User: What surface of the target does this antibody Fv cover? The target is an ESAT-6-like protein from Brevibacteriaceae.

Target sequence: MSYFEVDSERVISAAGMANKSVETLSTETDALMAHLNSLADSWKGGAAQNFQSVAKEWEGVQRRVHESLGKIRDALQTAGTQYSDVENSNMRMFSA

Starting design: VH: QVQLVQSGAEVKKPGASVKVSCKASGYTFSLRFINWVRQAPGQGLEWMGWILPYYGDTNYAQKVQGRVTMTADTSTSTAYMDLRSLRSDDTAVYYCARAPPGGGFLALDVWGQGTTVTVSS VL: DIVMTQTPLSLSVTPGQPASISCKSSQSLDEQIFSVDLYWYLQKPGQPPQLLIYKISNRASGVPDRFSGSGSGTDFTLKISRVEAEDVGIYYCMQGNYNRATFGQGTKVEIK

In silico complex, binder last:
Amino acid sequence: MSYFEVDSERVISAAGMANKSVETLSTETDALMAHLNSLADSWKGGAAQNFQSVAKEWEGVQRRVHESLGKIRDALQTAGTQYSDVENSNMRMFSA
Amino acid sequence: QVQLVQSGAEVKKPGASVKVSCKASGYTFSLRFINWVRQAPGQGLEWMGWILPYYGDTNYAQKVQGRVTMTADTSTSTAYMDLRSLRSDDTAVYYCARAPPGGGFLALDVWGQGTTVTVSS
Amino acid sequence: DIVMTQTPLSLSVTPGQPASISCKSSQSLDEQIFSVDLYWYLQKPGQPPQLLIYKISNRASGVPDRFSGSGSGTDFTLKISRVEAEDVGIYYCMQGNYNRATFGQGTKVEIK
């Protein structure tokens, strides 16, 4: 196994594992928002004021979380493509 | 390529039940909300509910609450909508649709082809 | 349930001209503590619906920039800056507050 082949395999594998974590975190964040929505619909009035304030703040934070996860996903795709392209190019040079 | 492929047309009598399937491919099925929407002939769209397959959580429209059950089989990547005690006004095309992460679980970006259910008296 | 009322129900437009569709909710969508979930869909003849706009003003992937959404409270609008032949079909607004969705009755857009 060449030095480039080992590095490419490790990058592609790590990117795949990271992408699974991105997908799971996105889903859990959406599920939490769904649960907070249901609670906010049911729990109103003075006793719920602190919850509603914290939940509204979290909505803003989770939007930024989704934005950041999207950027990570894009970066992982780009890195995987670049390493695959380099590996294919090197294989052609050596095999020809 | 993300796809939702639904089961074929059904003809039922009033009082019967129908179970429509929706098979997903091209994404991690368990991790995305699936919505069901129907459209009676010549009418507009009517939301019926959603399921999150990972937890099995559901939320149903009030109009069909008590008659509908939405389920998911993650081993086959298939969502199901079971509508019981059918009436003639349940005649419609039934769609399943997926929501992407972060866009809102009602941002339905991929739709199945539709399943025609006819309830004849 | 929140009722969504669209006007007009039918719209005939000369190609290249703008079009505007109004969607009004039976109660303010701003009353919940979270951001408003307001969507626009297009159903072309013989096809399933397709997403145009989510969360009031965000265009879905592949949707041309001639489509724009706006609004707040009870009043929401979809605008098409220059109607093209491919834009014919039935347009639906939908609200999704509190994890529950309701559609408007639809607006049919035709080319004259």
């Amino acid at each position: 196994m060449s030095y480039f082949e080992v590095d490419s395999e490790r990058v592609i594998s790590a990117a795949g594992m990271a992408n699974k974590s991105v997908e799971t975190l996105s889903t859990e964040t959406d599920a939490l928002m769904a649960h907070l929505n249901s609670l906010a619909d049911s729990w109103k009035g003075g006793a719920a004021q602190n919850f509603q304030s914290v939940a509204k703040e979290w909505e803003g934070v989770q939007r930024r979380v989704h934005e950041s996860l999207g950027k990570i996903r894009d970066a992982l795709q780009t890195a995987g493509t670049q390493y695959s392209d380099v590996e294919n190019s090197n294989m052609r040079m050596f095999s020809a | 390529q993300v796809q939702l492929v639904q089961s074929g047309a059904e003809v039922k009598k009033p009082g019967a039940s129908v179970k429509v399937s929706c098979k997903a491919s091209g994404y991690t099925f368990s991790l995305r909300f699936i919505n069901w929407v129907r459209q009676a002939p010549g009418q507009g769209l009517e939301w019926m509910g959603w399921i999150l397959p990972y937890y099995g959580d559901t939320n149903y429209a009030q109009k069909v609450q008590g008659r509908v059950t939405m389920t998911a089989d993650t081993s086959t990547s298939t969502a199901y909508m079971d509508l019981r005690s059918l009436r003639s006004d349940d005649t419609a095309v039934y769609y399943c649709a997926r929501a992407p992460p972060g866009g809102g679980f009602l941002a339905l970006d991929v739709w199945g082809q539709g399943t025609t259910v006819t309830v004849s008296s | 349930d929140i009722v969504m009322t669209q006007t007009p129900l039918s719209l005939s437009v000369t190609p290249g001209q703008p079009a505007s569709i109004s969607c009004k909710s039976s109660q303010s969508l701003d009353e919940q503590i979270f951001s408003v979930d307001l969507y626009w869909y297009l159903q072309k003849p013989g096809q399933p619906p397709q997403l145009l706009i989510y969360k009031i003003s965000n265009r879905a992937s592949g949707v041309p920039d001639r489509f724009s959404g706006s609004g707040s409270g009870t009043d929401f609008t979809l605008k098409i800056s220059r109607v093209e032949a491919e834009d014919v079909g039935i347009y639906y607004c939908m609200q999704g507050n509190y994890n529950r969705a309701t559609f408007g009755q639809g607006t049919k857009v035709e080319i004259k």

Advisor: It covers a helical face that mixes acidic side chains with nonpolar patches. The heavy chain lies along target E23 to H35, and the light chain covers target M33 to D41 and Q52 to R63. Numbering is sequential along each chain. All structures and outcomes here come from computation, not experiment.

User: What does heavy G102R do in CDR-H3?

Advisor: It is predicted to impair binding. The glycine backbone hydrogen-bonds to target D30, while the arginine design cannot be placed reliably. Although arginine could pair with an acid, this loop may need glycine's small size or flexibility.

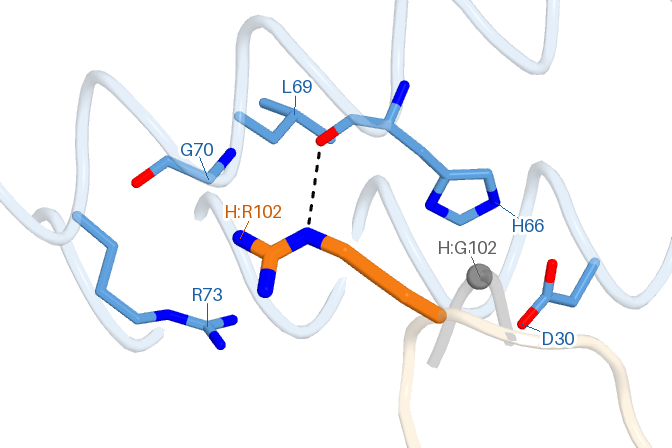
Heavy G102R is shown near target D30, H66 and R73, with the old side chain gray, the new one orange and target residues blue. Dashes in these pictures mark polar contacts in a single prediction; the text follows the consensus of the predictions, so the two can differ.

User: And light F34Y, in CDR-L1?

Advisor: Predicted affinity falls. The phenylalanine rests against target M33, L36, N37, A55 and E59. There is no dependable model of the tyrosine complex, but burying a hydroxyl in this partly nonpolar site may be costly.

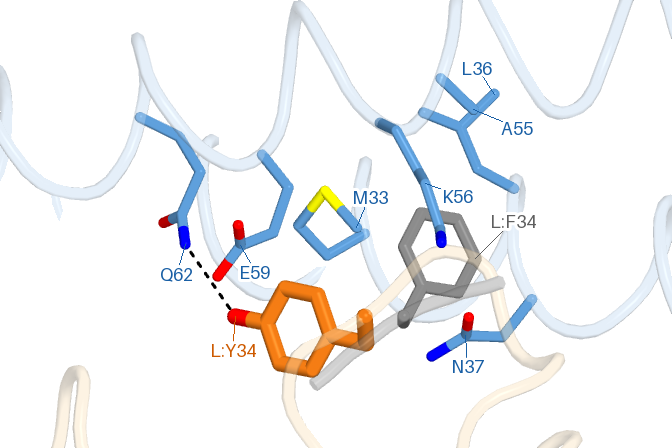
Light F34Y is shown with target M33, L36, N37, A55 and E59.

User: How about heavy Y54R, in CDR-H2?

Advisor: Computed binding is about unchanged, so the starting design stays. Tyrosine only grazes target E28, whereas arginine forms a salt bridge with it. Light N99 also loses its packing on target A34, which might offset the new charge pair.

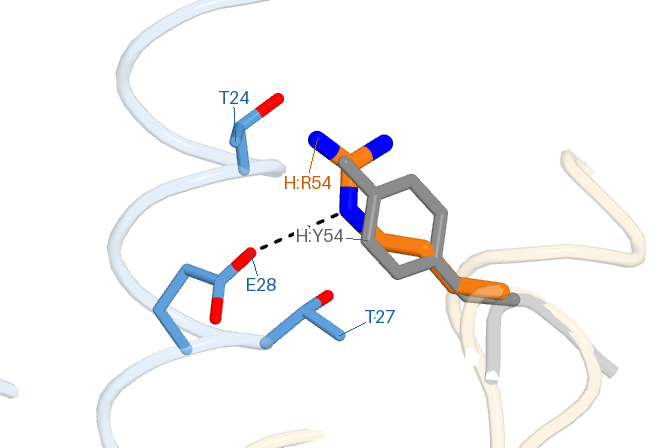
Heavy Y54R appears beside target T24, T27 and E28.

User: What happens with heavy L52K + light F34R?

Advisor: This design is predicted to bind far more weakly. Heavy L52, in CDR-H2, only brushes target T27 and A31, while light F34 packs extensively. The new contacts are uncertain. Putting charges in place of nonpolar side chains probably disrupts packing, but neither mutation can be blamed alone.

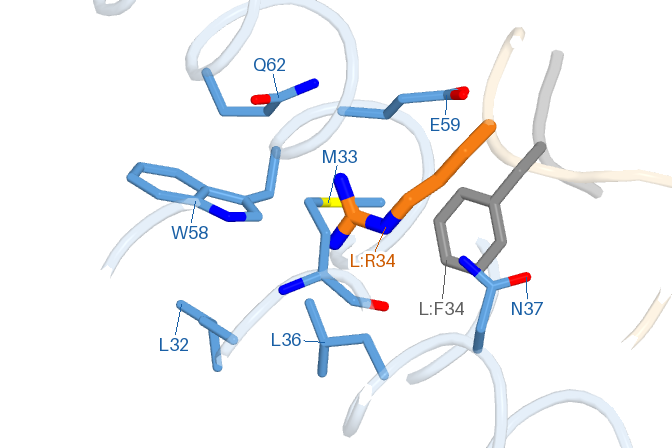
Light F34R, overlaid on the earlier design's pose, is shown among target M33, L36, W58 and E59.

User: What about heavy R32N, in CDR-H1?

Advisor: Computed binding goes down. Arginine makes only glancing contact with target E23, and the asparagine design has no reliable pose. Lost attraction to the acidic surface is possible, though the contacts do not establish it.

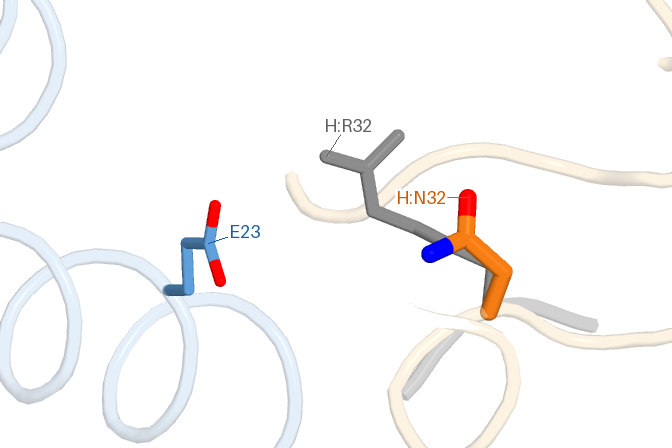
Heavy R32N is shown near target E23.

User: How does light Y98F fare in CDR-L3?

Advisor: Predicted affinity holds about level, and the mutation is not kept. Both rings lie against target A40 and D41, suggesting that the hydroxyl adds little.

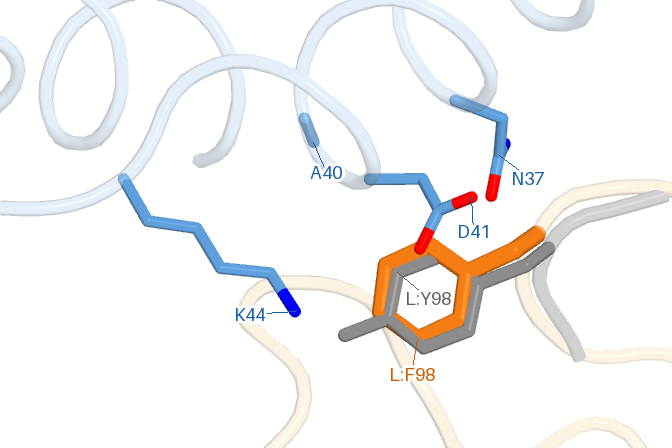
Light Y98F appears with target N37, A40, D41 and K44.

User: And light I33Q, in CDR-L1?

Advisor: That design is expected to be a weaker binder. Isoleucine sits against target A40 and Q52, and its backbone hydrogen-bonds to target K56. Glutamine's placement is unresolved, but a flexible polar side chain may replace that branched nonpolar surface poorly.

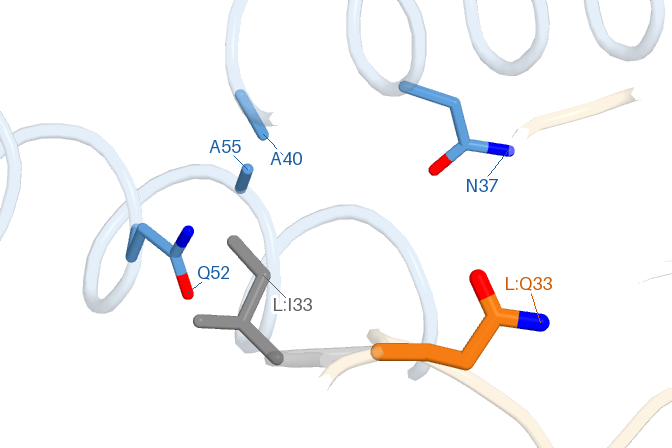
Light I33Q is shown with target N37, A40, Q52 and A55.

User: What does heavy D57T do in CDR-H2?

Advisor: It leaves computed binding about the same, and the start remains the best design so far. Aspartate hydrogen-bonds to target H35, while threonine makes no lasting contact. That bond seems to contribute little, perhaps because water competes for it.

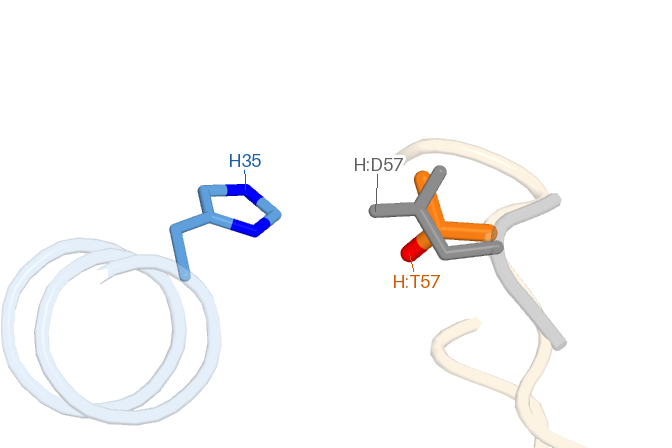
Heavy D57T appears beside target H35.

User: What about heavy P101Q, in CDR-H3?

Advisor: It is predicted to improve binding and is carried forward. Proline only skims target S26, D30 and H66. Glutamine packs against target S26 and hydrogen-bonds to target T27 and the E23 backbone, so its reach and amide group seem to suit this polar patch. Elsewhere, heavy Y54 gains packing on target T27 and light F34 on target A40, while light N99 loses its packing on target A34.

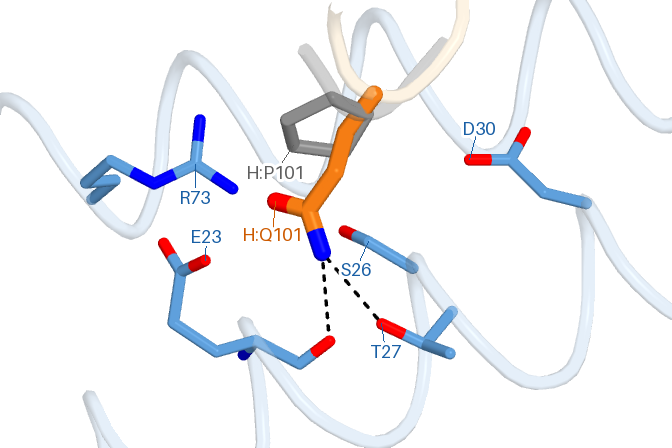
Heavy P101Q is shown with target E23, S26, T27 and D30.

User: How does heavy Y54R+D57M do on that design?

Advisor: Predicted affinity rises, making this the best design so far. Heavy R54 forms a salt bridge with target E28, replacing tyrosine's hydrogen bond there and its packing on target T27. Heavy M57 gives up aspartate's hydrogen bond to target H35 but lies across both A31 and H35, as suits a flexible nonpolar chain. Heavy Y55 no longer packs on target A31. Y54R alone is neutral in the starting design, but D57M is never tested alone, so the credit belongs to the pair.

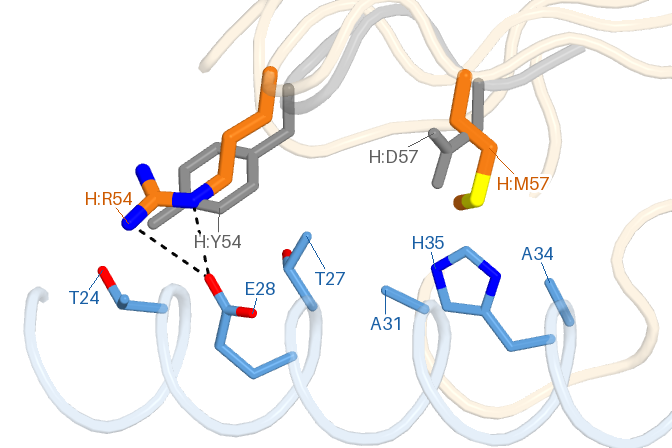
Heavy Y54R+D57M is shown along target T27, E28, A31 and H35.

User: And heavy R32Y?

Advisor: This design is predicted to bind more tightly, and the mutation is kept. In the preceding design the arginine has no stable target contact, whereas tyrosine hydrogen-bonds to target E23. The rigid ring may hold its hydroxyl where shorter asparagine cannot reach, which suggests that placement matters more here than positive charge.

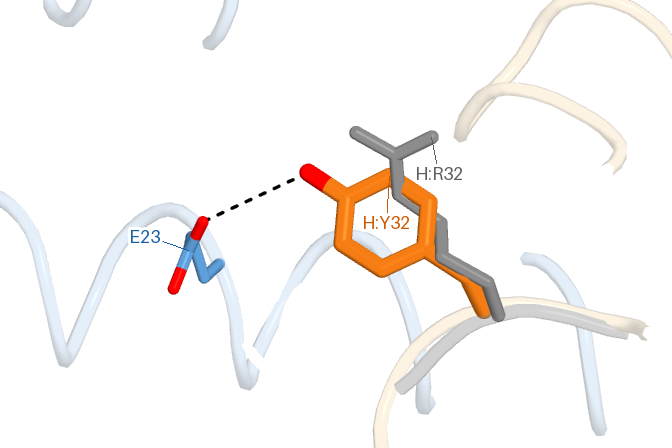
Heavy R32Y appears next to target E23.

User: What does light Y98I do?

Advisor: Predicted affinity hardly moves, so tyrosine stays. Packing shifts from target A40 and D41 to A34 and N37. Heavy Y55, M57 and G103 gain contacts with target A31, A34 and D30, respectively, while heavy F105 and light I33 lose packing. These changes may roughly cancel.

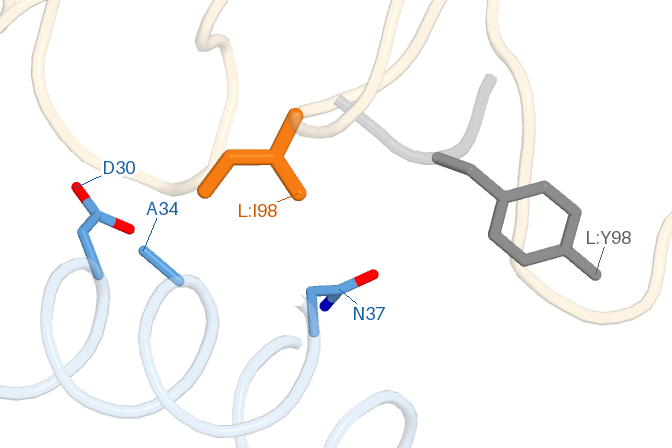
Light Y98I is shown near target D30, A34 and N37, with the old binder overlaid on the new pose.

User: How about heavy L31R + light R100Y?

Advisor: The pair is predicted to impair binding. In CDR-H1, heavy R31 keeps leucine's contacts with target E23 and T27, adding a salt bridge to E23 and a hydrogen bond to T24. In CDR-L3, light Y100 loses arginine's salt bridge to target D41 and finds no steady partner. Light Y98 gains contacts, but heavy G102 loses its bond to target D30, and heavy F105 and light I33 lose some packing. The losses may outweigh the gains, though the two mutations cannot be judged separately.

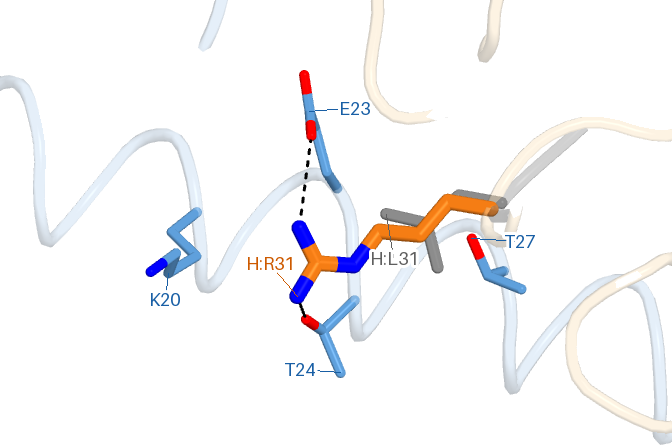
Heavy L31R is shown with target K20, E23, T24 and T27.

User: What does light Y98F do in the best design so far?

Advisor: Computed binding is again about unchanged, and the mutation is left out. This time the ring moves from target A40 and D41 to D30, M33, A34 and N37. Light N99 trades its bond to the target backbone at A34 for bonds at N37 and S38, and heavy F105 loses its packing on target A34. CDR-L3 appears to have comparably good arrangements.

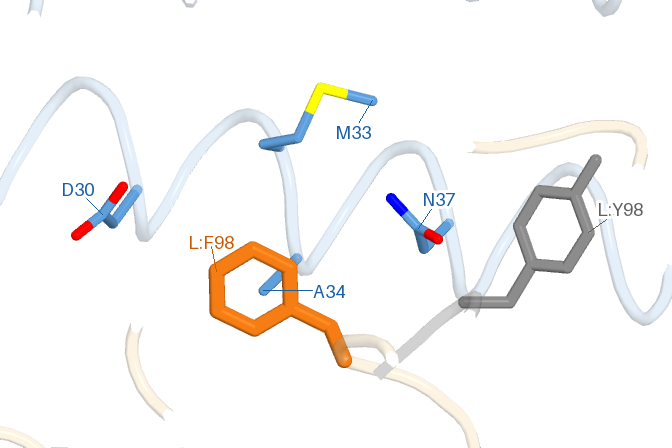
Light Y98F appears with target D30, M33, A34 and N37, with the old binder superposed on the new pose.

User: And heavy M57S?

Advisor: Predicted affinity falls, so methionine stays. It covers target A31 and H35, whereas serine scarcely reaches H35. Together with the similar results for aspartate and threonine, this suggests that the patch rewards nonpolar reach over short polar groups.

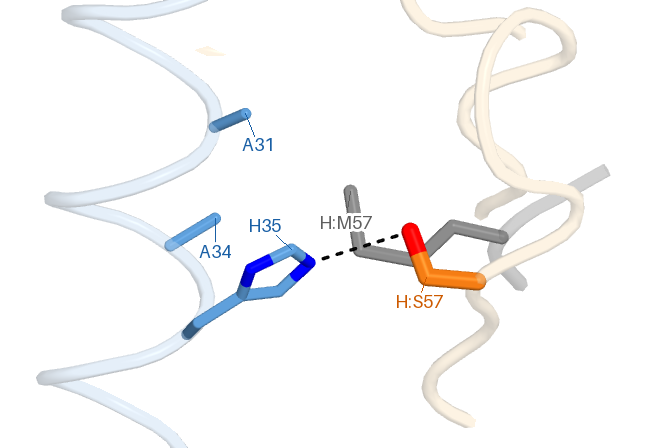
Heavy M57S is shown beside target A31, A34 and H35.

User: What about light F34W?

Advisor: It is expected to give a weaker binder. Tryptophan retains phenylalanine's packing on target M33, N37, A40 and E59 but loses L36 and A55, although heavy L52 gains contact with target A31. The larger ring probably fits less well between the helices.

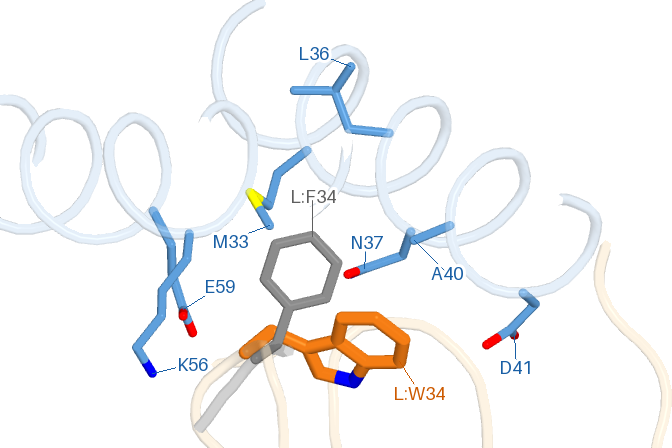
Light F34W is shown among target M33, L36, N37, A40 and E59.

User: Which design comes out best overall?

Advisor: The one with heavy R32Y+Y54R+D57M+P101Q and an unchanged light chain. It is predicted to bind far more tightly than the start, with moderate confidence in the modelled interface.

Final design: VH: QVQLVQSGAEVKKPGASVKVSCKASGYTFSLYFINWVRQAPGQGLEWMGWILPRYGMTNYAQKVQGRVTMTADTSTSTAYMDLRSLRSDDTAVYYCARAPQGGGFLALDVWGQGTTVTVSS VL: DIVMTQTPLSLSVTPGQPASISCKSSQSLDEQIFSVDLYWYLQKPGQPPQLLIYKISNRASGVPDRFSGSGSGTDFTLKISRVEAEDVGIYYCMQGNYNRATFGQGTKVEIK

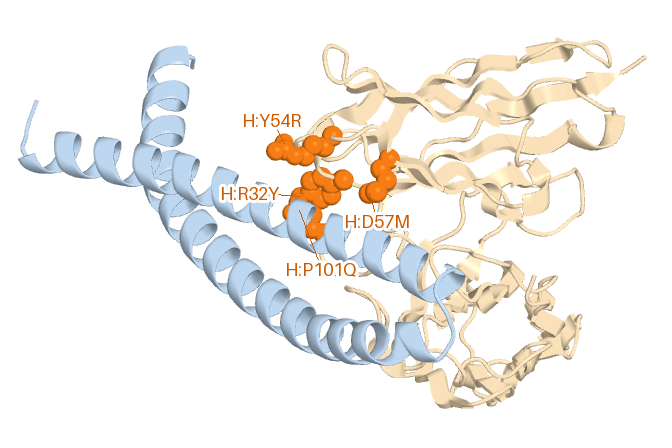
The whole final complex has the target in pale blue, the binder in pale orange and the side chains that differ from the start as orange spheres.

User: What does this target want from a binder?

Advisor: The predictions favor well-placed polar partners at target E23, T27 and E28: tyrosine at heavy 32, glutamine at heavy 101, and heavy Y55 beside R54. That arginine is favored in combination with methionine at heavy 57, whose long nonpolar chain covers target A31 and H35. Heavy L31 and F33 supply further packing, and glycine is preferred over arginine at heavy 102, next to target D30.

On the light chain, they favor phenylalanine at 34 against target M33, L36 and A55, with isoleucine at 33. Light R100 is probably worth keeping for its salt bridge to target D41, while light 98 accepts tyrosine, phenylalanine or isoleucine.

They argue against larger or more polar side chains at light 34, glutamine at light 33, asparagine at heavy 32 and short polar residues at heavy 57. Despite the acidic surface, added positive charge is not enough by itself to raise predicted affinity.